The target is a RidA family protein with this sequence: MTHALINPDGLHDPVPFGYSHTAVVPAGTELVLIAGQYGSGPDGAVVSTDFTEQVKQAFFNVGVALAAHGLDLGHVVQLRTYVVNHDVSKLGPIAEAVREGWGANPPTQTLIGVASLAAPDVLFEVEALAARP

The starting design is a 73-residue minibinder: SNLSVPELNARGLLRLAEEALARLRAGRDPDRARAIIRIARKVLRRNPKVQSEMSEETRRRFRDAFREFRAAQ

Co-folded model of the target and the binder:
Amino acid sequence: MTHALINPDGLHDPVPFGYSHTAVVPAGTELVLIAGQYGSGPDGAVVSTDFTEQVKQAFFNVGVALAAHGLDLGHVVQLRTYVVNHDVSKLGPIAEAVREGWGANPPTQTLIGVASLAAPDVLFEVEALAARP
Amino acid sequence: SNLSVPELNARGLLRLAEEALARLRAGRDPDRARAIIRIARKVLRRNPKVQSEMSEETRRRFRDAFREFRAAQ
């Protein structure tokens, strides 16, 4: 791991909420930028109309994108999650996907509620920034 | 179509692993190729529904790919 996650004592503990406050990436580190992944199958169509199933598939797709570069989820330093018509019921599925992927060491994250994404049946999207060790 | 989402996901991972094996056989960026194969296996193991529900043909191809990878170590 080439980055350090730091949660300063002056801020609340973010790990139970599924994120870290800061990540340090050293100068000269190779960055792998992963475009927003949605709950798509190989043909580009969403795999389900269900929000939770789209979240699971989107994070699976992040894993595939990382694997093509010989990286895993542990190399991710930053997530951005985009939720169509966000409400608090959407937090649980996202937190579970993050817990399954990162356990006690979640990357930084911003969750953003949006009106829509690229197509009307896309309910969730996640982009990632990874650092190669 | 009678392909399930787990089968489609398994085939995507299998393509990654098989393409990396081809790179490894060719001596093209062998450390990266080995890393891709190891990570594809890790993604599969982290996804038990994909692993349990993939077709027997896809499962056989994974077994063959990983057997070849081990022999090449």
């Amino acid at each position: 791991m080439t980055h350090a996650l730091i949660n300063p004592d002056g801020l609340h503990d973010p790990v139970p909420f599924g994120y870290s406050h800061t990540a340090v990436v050293p100068a000269g580190t190779e960055l792998v930028l992963i475009a927003g992944q949605y709950g798509s199958g190989p043909d580009g169509a969403v795999v389900s109309t269900d929000f939770t199933e789209q979240v699971k598939q989107a994070f699976f797709n992040v894993g595939v994108a990382l694997a093509a570069h010989g990286l895993d989820l542990g190399h991710v330093v930053q997530l951005r999650t985009y939720v169509v018509n966000h409400d608090v019921s959407k937090l649980g599925p996202i937190a579970e996907a993050v817990r399954e992927g990162w356990g006690a060491n979640p990357p930084t994250q911003t969750l953003i509620g949006v009106a829509s994404l690229a197509a009307p049946d896309v309910l969730f999207e996640v982009e990632a920034l990874a650092a190669r060790p | 179509s009678n392909l399930s989402v787990p089968e489609l996901n398994a085939r995507g991972l299998l393509r990654l692993a098989e393409e990396a094996l081809a790179r490894l056989r060719a001596g093209r960026d062998p450390d990266r190729a080995r890393a891709i194969i190891r990570i594809a296996r890790k993604v599969l193991r982290r996804n038990p529904k994909v692993q349990s529900e993939m077709s027997e043909e896809t499962r056989r191809r994974f077994r063959d790919a990983f057997r070849e990878f081990r022999a090449a170590q």

The site is a largely helical surface of the target, presenting Phe60, Gly63, Val64, Ala67 and Ala68. Around it lie Pro42, Val47, Gln57, the stretch from Gly70 to Leu73, and Glu100. The binder meets it mainly with its first two helices. All structures and binding effects here come from a computer model's assessment of the interface, and none is measured.

The first mutant is Arg32Tyr, in the binder's second helix, where the arginine sits near a like charge, the target's Arg132. The swap is predicted to diminish binding sharply, and the model finds no reliable way to dock the mutant. Any relief from charge repulsion is apparently outweighed, perhaps because a rigid aromatic ring fits poorly here.

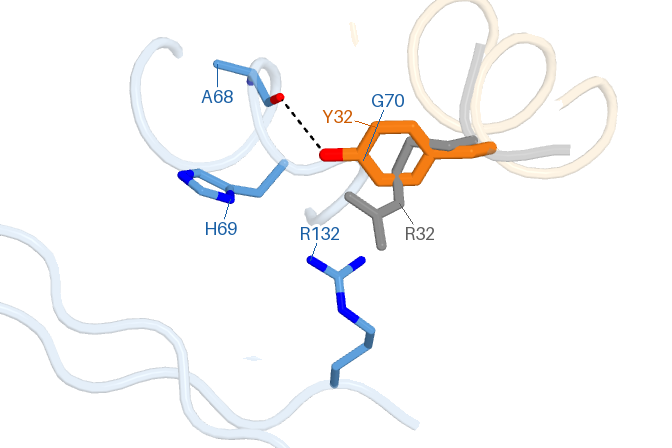
Arg32Tyr near the target's His69 and Arg132, with the old side chain gray, the new one orange and target residues blue. Each close-up shows one of several predicted models, with close polar atoms joined by dashes; the text counts only contacts that most of the models share.

Leu16Trp changes a first-helix leucine that rests against the target's Ala67 and Ala68. This mutant ranks far worse, and its placement on the target is uncertain. Those small alanines let a helix approach closely, which probably leaves too little room for tryptophan.

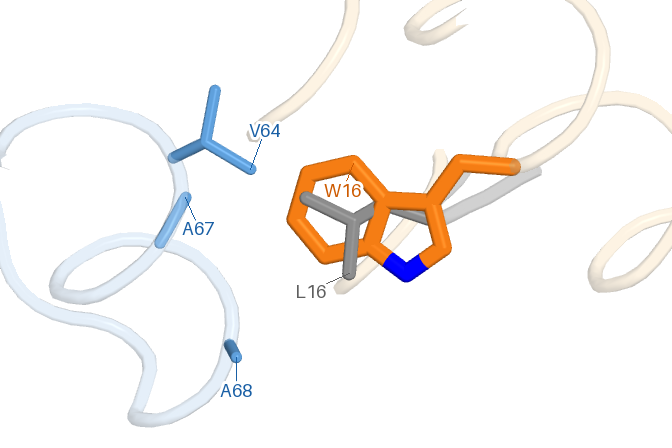
Leu16Trp beside the target's Val64, Ala67 and Ala68.

About a turn earlier, Leu13Asn replaces a leucine lying against the target's Phe60. Predicted affinity falls steeply, with no dependable bound arrangement. A polar amide is likely a poor substitute for a hydrocarbon side chain against this ring.

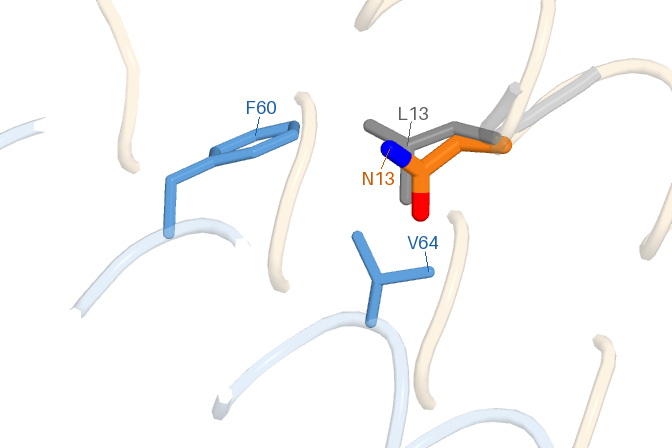
Leu13Asn, overlaid on the earlier design's pose, with the target's Phe60 and Val64.

The binder's second helix also touches Phe60, through Val43, and the next swap is Val43Trp. The modelled interface improves, making this mutant the incumbent, the design that later swaps build on and are compared with. Tryptophan keeps the Phe60 contact, reaches the target's Gly63 and Leu73, and forms a hydrogen bond to the Phe60 backbone. Glycine has no side chain, so it plausibly leaves a hollow that the large ring can fill.

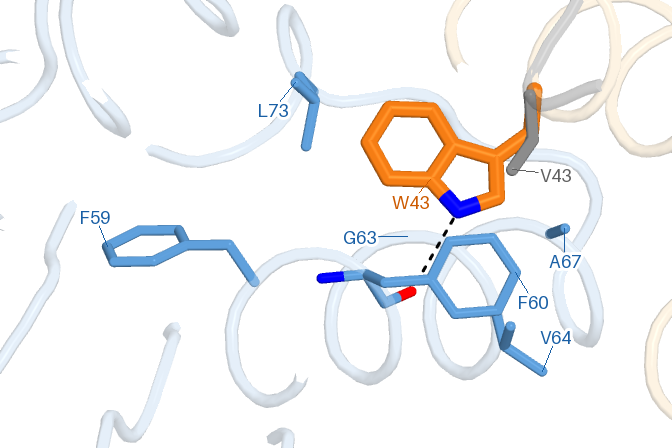
Val43Trp among the target's Phe60, Gly63, Val64 and Leu73.

Arg32Ile revisits the binder arginine that lies against the target's Arg132. Predicted affinity is essentially unchanged, and the incumbent stays. Isoleucine only grazes Arg132. The arginine therefore seems dispensable, which suggests that the earlier trouble came from tyrosine itself, although that swap was made before Trp43 was present.

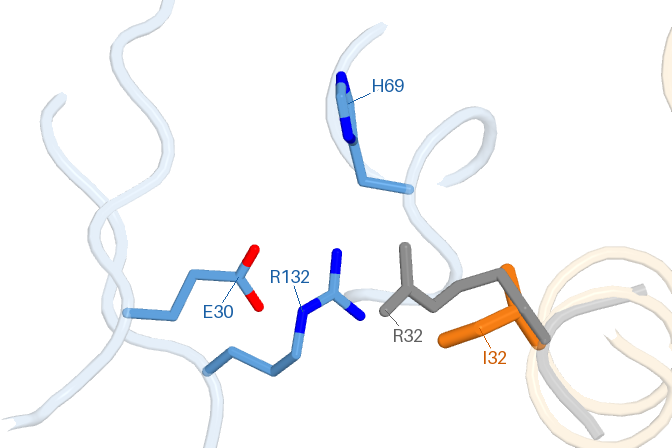
Arg32Ile near the target's Glu30, His69 and Arg132.

Val5Tyr and Leu13Thr arrive together in the first helix, where Val5 touches the target's Val47 and Leu13 touches its Phe60 and Val64. The pair badly underperforms in silico and yields no trustworthy complex. Threonine, like asparagine, makes position 13 smaller and more polar, which could be the cause, but the tyrosine's share cannot be separated.

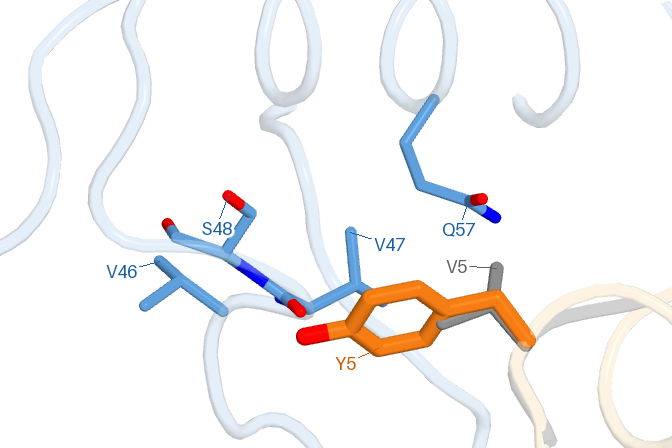
Val5Tyr, overlaid on the earlier design's pose, near the target's Val47 and Gln57.

Another double mutant combines Leu16Met with Ile39Val. Leu16 meets the target's Ala67 and Ala68, while Ile39, in the second helix, lies across its Ala67, Gly70, Leu71 and Asp72. The mutant ranks worse. Methionine keeps the leucine's partners and adds Val64, and valine keeps all of the isoleucine's, so the contacts offer no clear explanation. The shorter valine may cover its patch less fully, though either swap could be responsible.

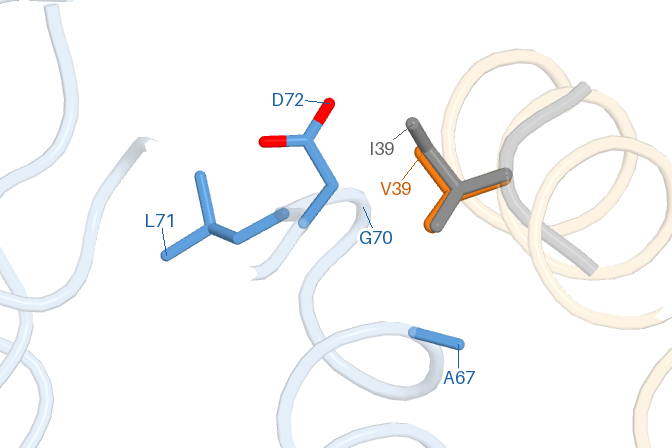
Ile39Val against the target's Ala67, Gly70, Leu71 and Asp72.

Leu8Gln alters a first-helix residue that leans on the target's Pro42. The swap is predicted to boost binding and joins Trp43 in the incumbent. Glutamine touches the same proline, so no new partner accounts for the gain. One possibility is that this position is partly exposed and comfortably holds a polar group.

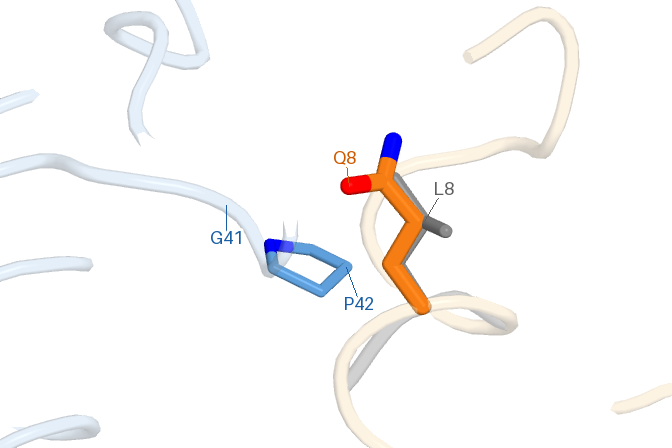
Leu8Gln beside the target's Gly41 and Pro42.

Arg46Lys changes a second-helix arginine that hydrogen-bonds to the backbone of the target's Glu100 and Gly101. The mutant ranks about level with the incumbent and is not kept. Lysine merely brushes those residues, so the hydrogen bonds appear to matter little in this setting.

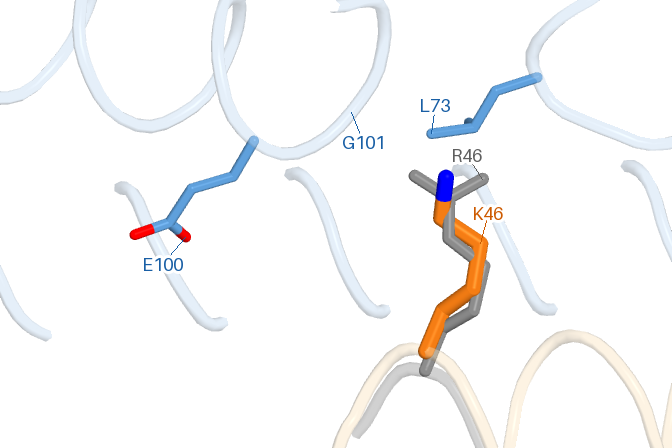
Arg46Lys near the target's Glu100 and Gly101.

The next mutant pairs Gln8Trp, at the Pro42 contact, with Ile39Met, on the target patch formed by Ala67 and Gly70 through Asp72. Predicted affinity rises, and both swaps enter the incumbent. Trp8 covers the target's Gly41 as well as Pro42, while Met39 keeps the isoleucine's partners. Elsewhere, the binder's Ala35, Lys42 and Val50 settle against the target's Gly70, Asp72 and Phe60, respectively. Aromatic rings stack well on proline, and flexible methionine can mold itself to a shallow surface, so either swap or both could supply the gain.

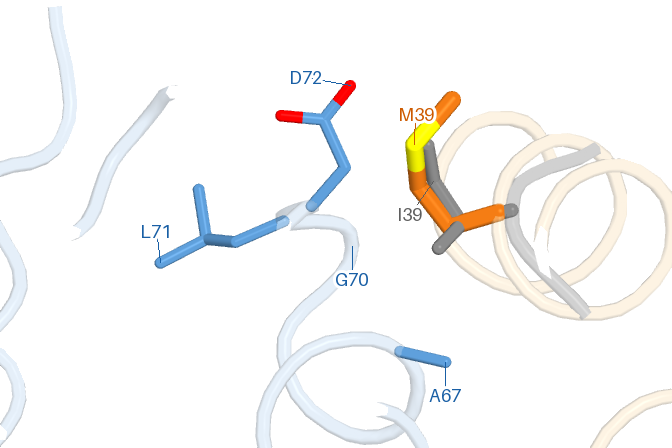
Ile39Met against the target's Ala67, Gly70, Leu71 and Asp72.

Trp43Asp replaces the binder ring that spans the target's Phe60, Gly63, Val64 and Leu73. The modelled interface deteriorates severely. Aspartate makes only glancing contact with Gly63, Val64 and Ala67. The binder also loses Arg32's salt bridge to the target's Glu30, Arg46's hydrogen bond to Gly101 and Val50's contact with Phe60. A short, charged side chain probably leaves the hollow unfilled and is costly to shield from water.

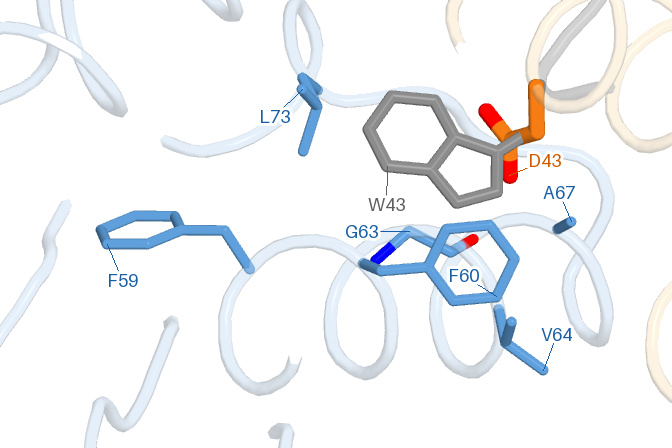
Trp43Asp among the target's Phe60, Gly63, Val64, Ala67 and Leu73.

Next door, the binder's Lys42 lies against the target's Asp72 and forms a salt bridge with it. The Lys42Tyr mutant ranks far worse than the incumbent. Tyrosine still touches Asp72 but cannot pair with its charge, and the hydrogen bond from the binder's Arg46 to Gly101 also disappears. The missing salt bridge is the likeliest cause.

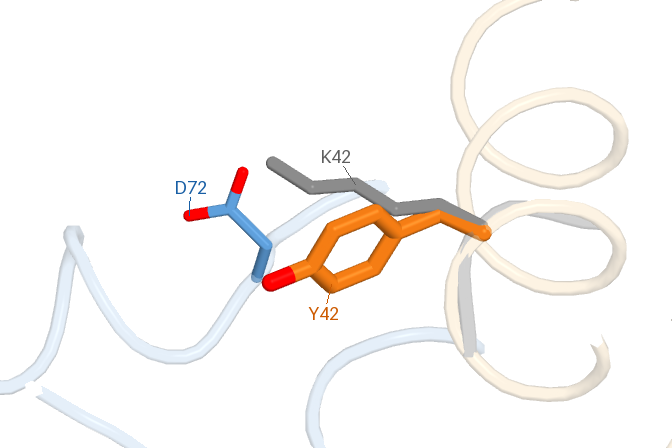
Lys42Tyr beside the target's Asp72.

Lys42Arg puts a different side chain in place of the same Asp72 partner. The modelled interface holds steady, and the incumbent keeps its lysine. Arginine preserves the salt bridge, supporting the inference that positive charge is what this position needs.

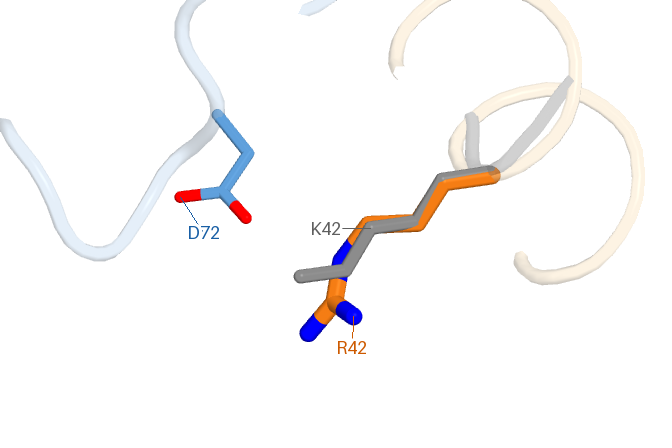
Lys42Arg beside the target's Asp72.

Leu13Ala shortens the binder leucine that rests on the target's Phe60. It is predicted to diminish binding greatly, and the model cannot settle on a docking position. Alanine is nonpolar, so avoiding polarity is apparently not enough here. The leucine's size and shape seem to matter too.

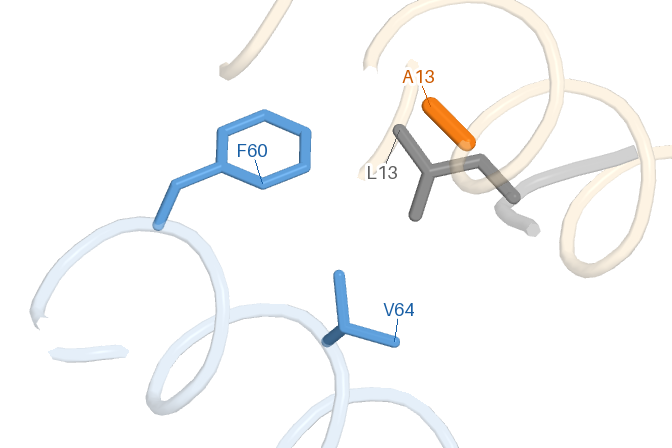
Leu13Ala near the target's Phe60 and Val64.

Ala40Tyr enlarges a second-helix residue that has only marginal contact with the target's Ala67. The mutant underperforms in silico. Tyrosine engages Ala67 just as faintly, leaving the decline unexplained by target contacts. Its bulk might disturb the fit between the binder's own helices.

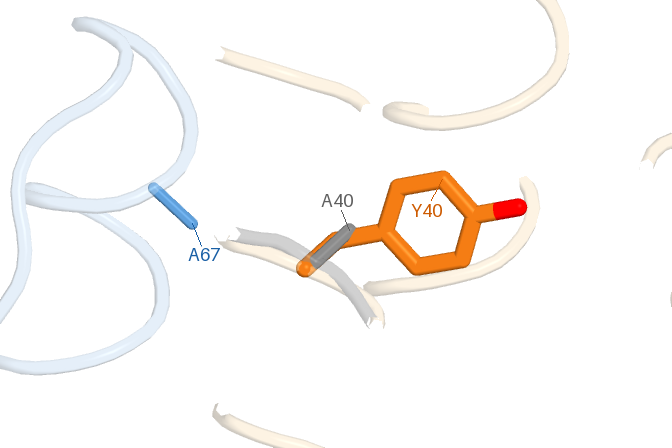
Ala40Tyr near the target's Ala67.

Leu13Met comes with Arg46Lys, changing both the leucine on the target's Phe60 and the arginine bonded to its Glu100 and Gly101 backbone. Predicted affinity falls a long way, and the binder shifts on the target. Met13 still touches Phe60, but Lys46 has no lasting partner. The binder's Leu16 leaves Ala68, and its Arg32 moves from Glu30 and Arg132 to Asp72, while its Glu19 meets Gly70 and its Arg23 forms a salt bridge with Asp72. Because Arg46Lys alone was neutral in an earlier incumbent, suspicion falls on methionine, which may not hold the helix in place as branched leucine does. A combined effect remains possible.

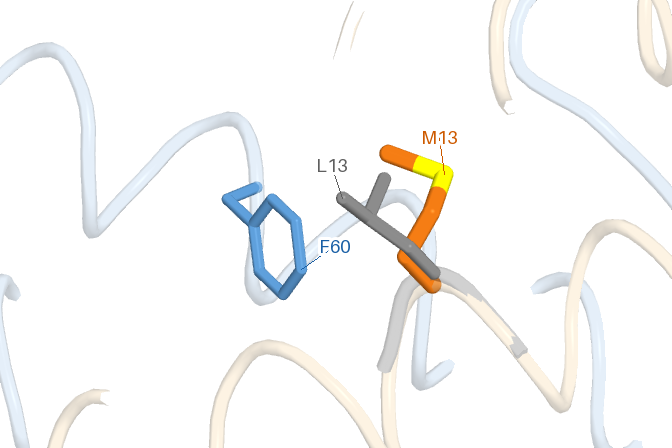
Leu13Met near the target's Phe60, with the old binder overlaid on the new pose.

Trp43Val restores the starting residue in place of the ring that covers the target's Phe60, Gly63, Val64 and Leu73. The mutant ranks worse, so tryptophan stays. Valine touches Phe60 and Gly63 but gives up Val64, Leu73 and the backbone hydrogen bond, and the binder's Val50 loses Phe60. The predicted penalty is milder than with aspartate, suggesting that nonpolar character helps here and that tryptophan's reach and hydrogen bond add more.

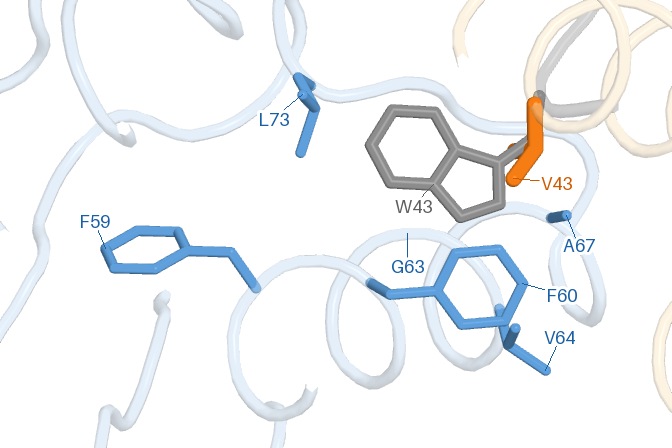
Trp43Val among the target's Phe60, Gly63, Val64 and Leu73.

The best design overall carries Leu8Trp, Ile39Met and Val43Trp. It ranks far better than the start, and its interface is predicted with confidence. Its sequence is: SNLSVPEWNARGLLRLAEEALARLRAGRDPDRARAIIRMARKWLRRNPKVQSEMSEETRRRFRDAFREFRAAQ

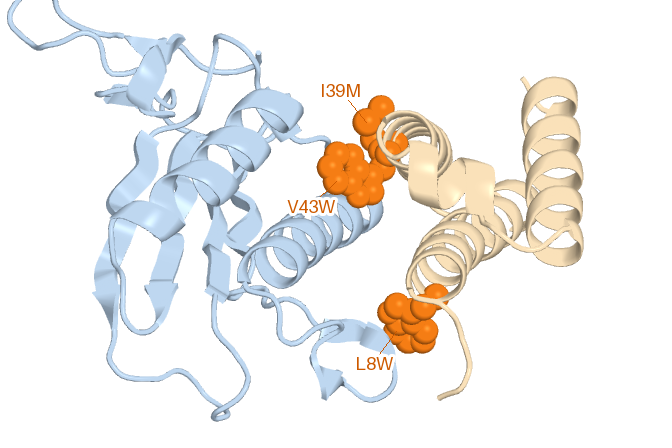
The final complex, with the target pale blue, the binder pale orange and side chains that differ from the start as orange spheres.

For this target, the predictions favor close nonpolar coverage of Phe60 and the small residues that follow it. On the binder, that means leucine at 13 and tryptophan at 43, whose ring reaches Leu73 and hydrogen-bonds to the target's backbone. They also favor leucine at 16 against the target's alanines, and lysine or arginine at 42 opposite Asp72. Tryptophan at 8, over Gly41 and Pro42, and methionine at 39, by the Gly70 loop, are favored as a pair, while glutamine alone is also preferred to leucine at 8. Binder positions 32 and 46 look more forgiving, accepting isoleucine and lysine respectively as single swaps.

The predictions argue against small or polar residues at 13, aspartate or valine at 43, and an uncharged ring at 42. Large aromatics at 16, 32 and 40 are disfavored as well: extra bulk appears to pay only where the target has room for it and offers a surface to cover.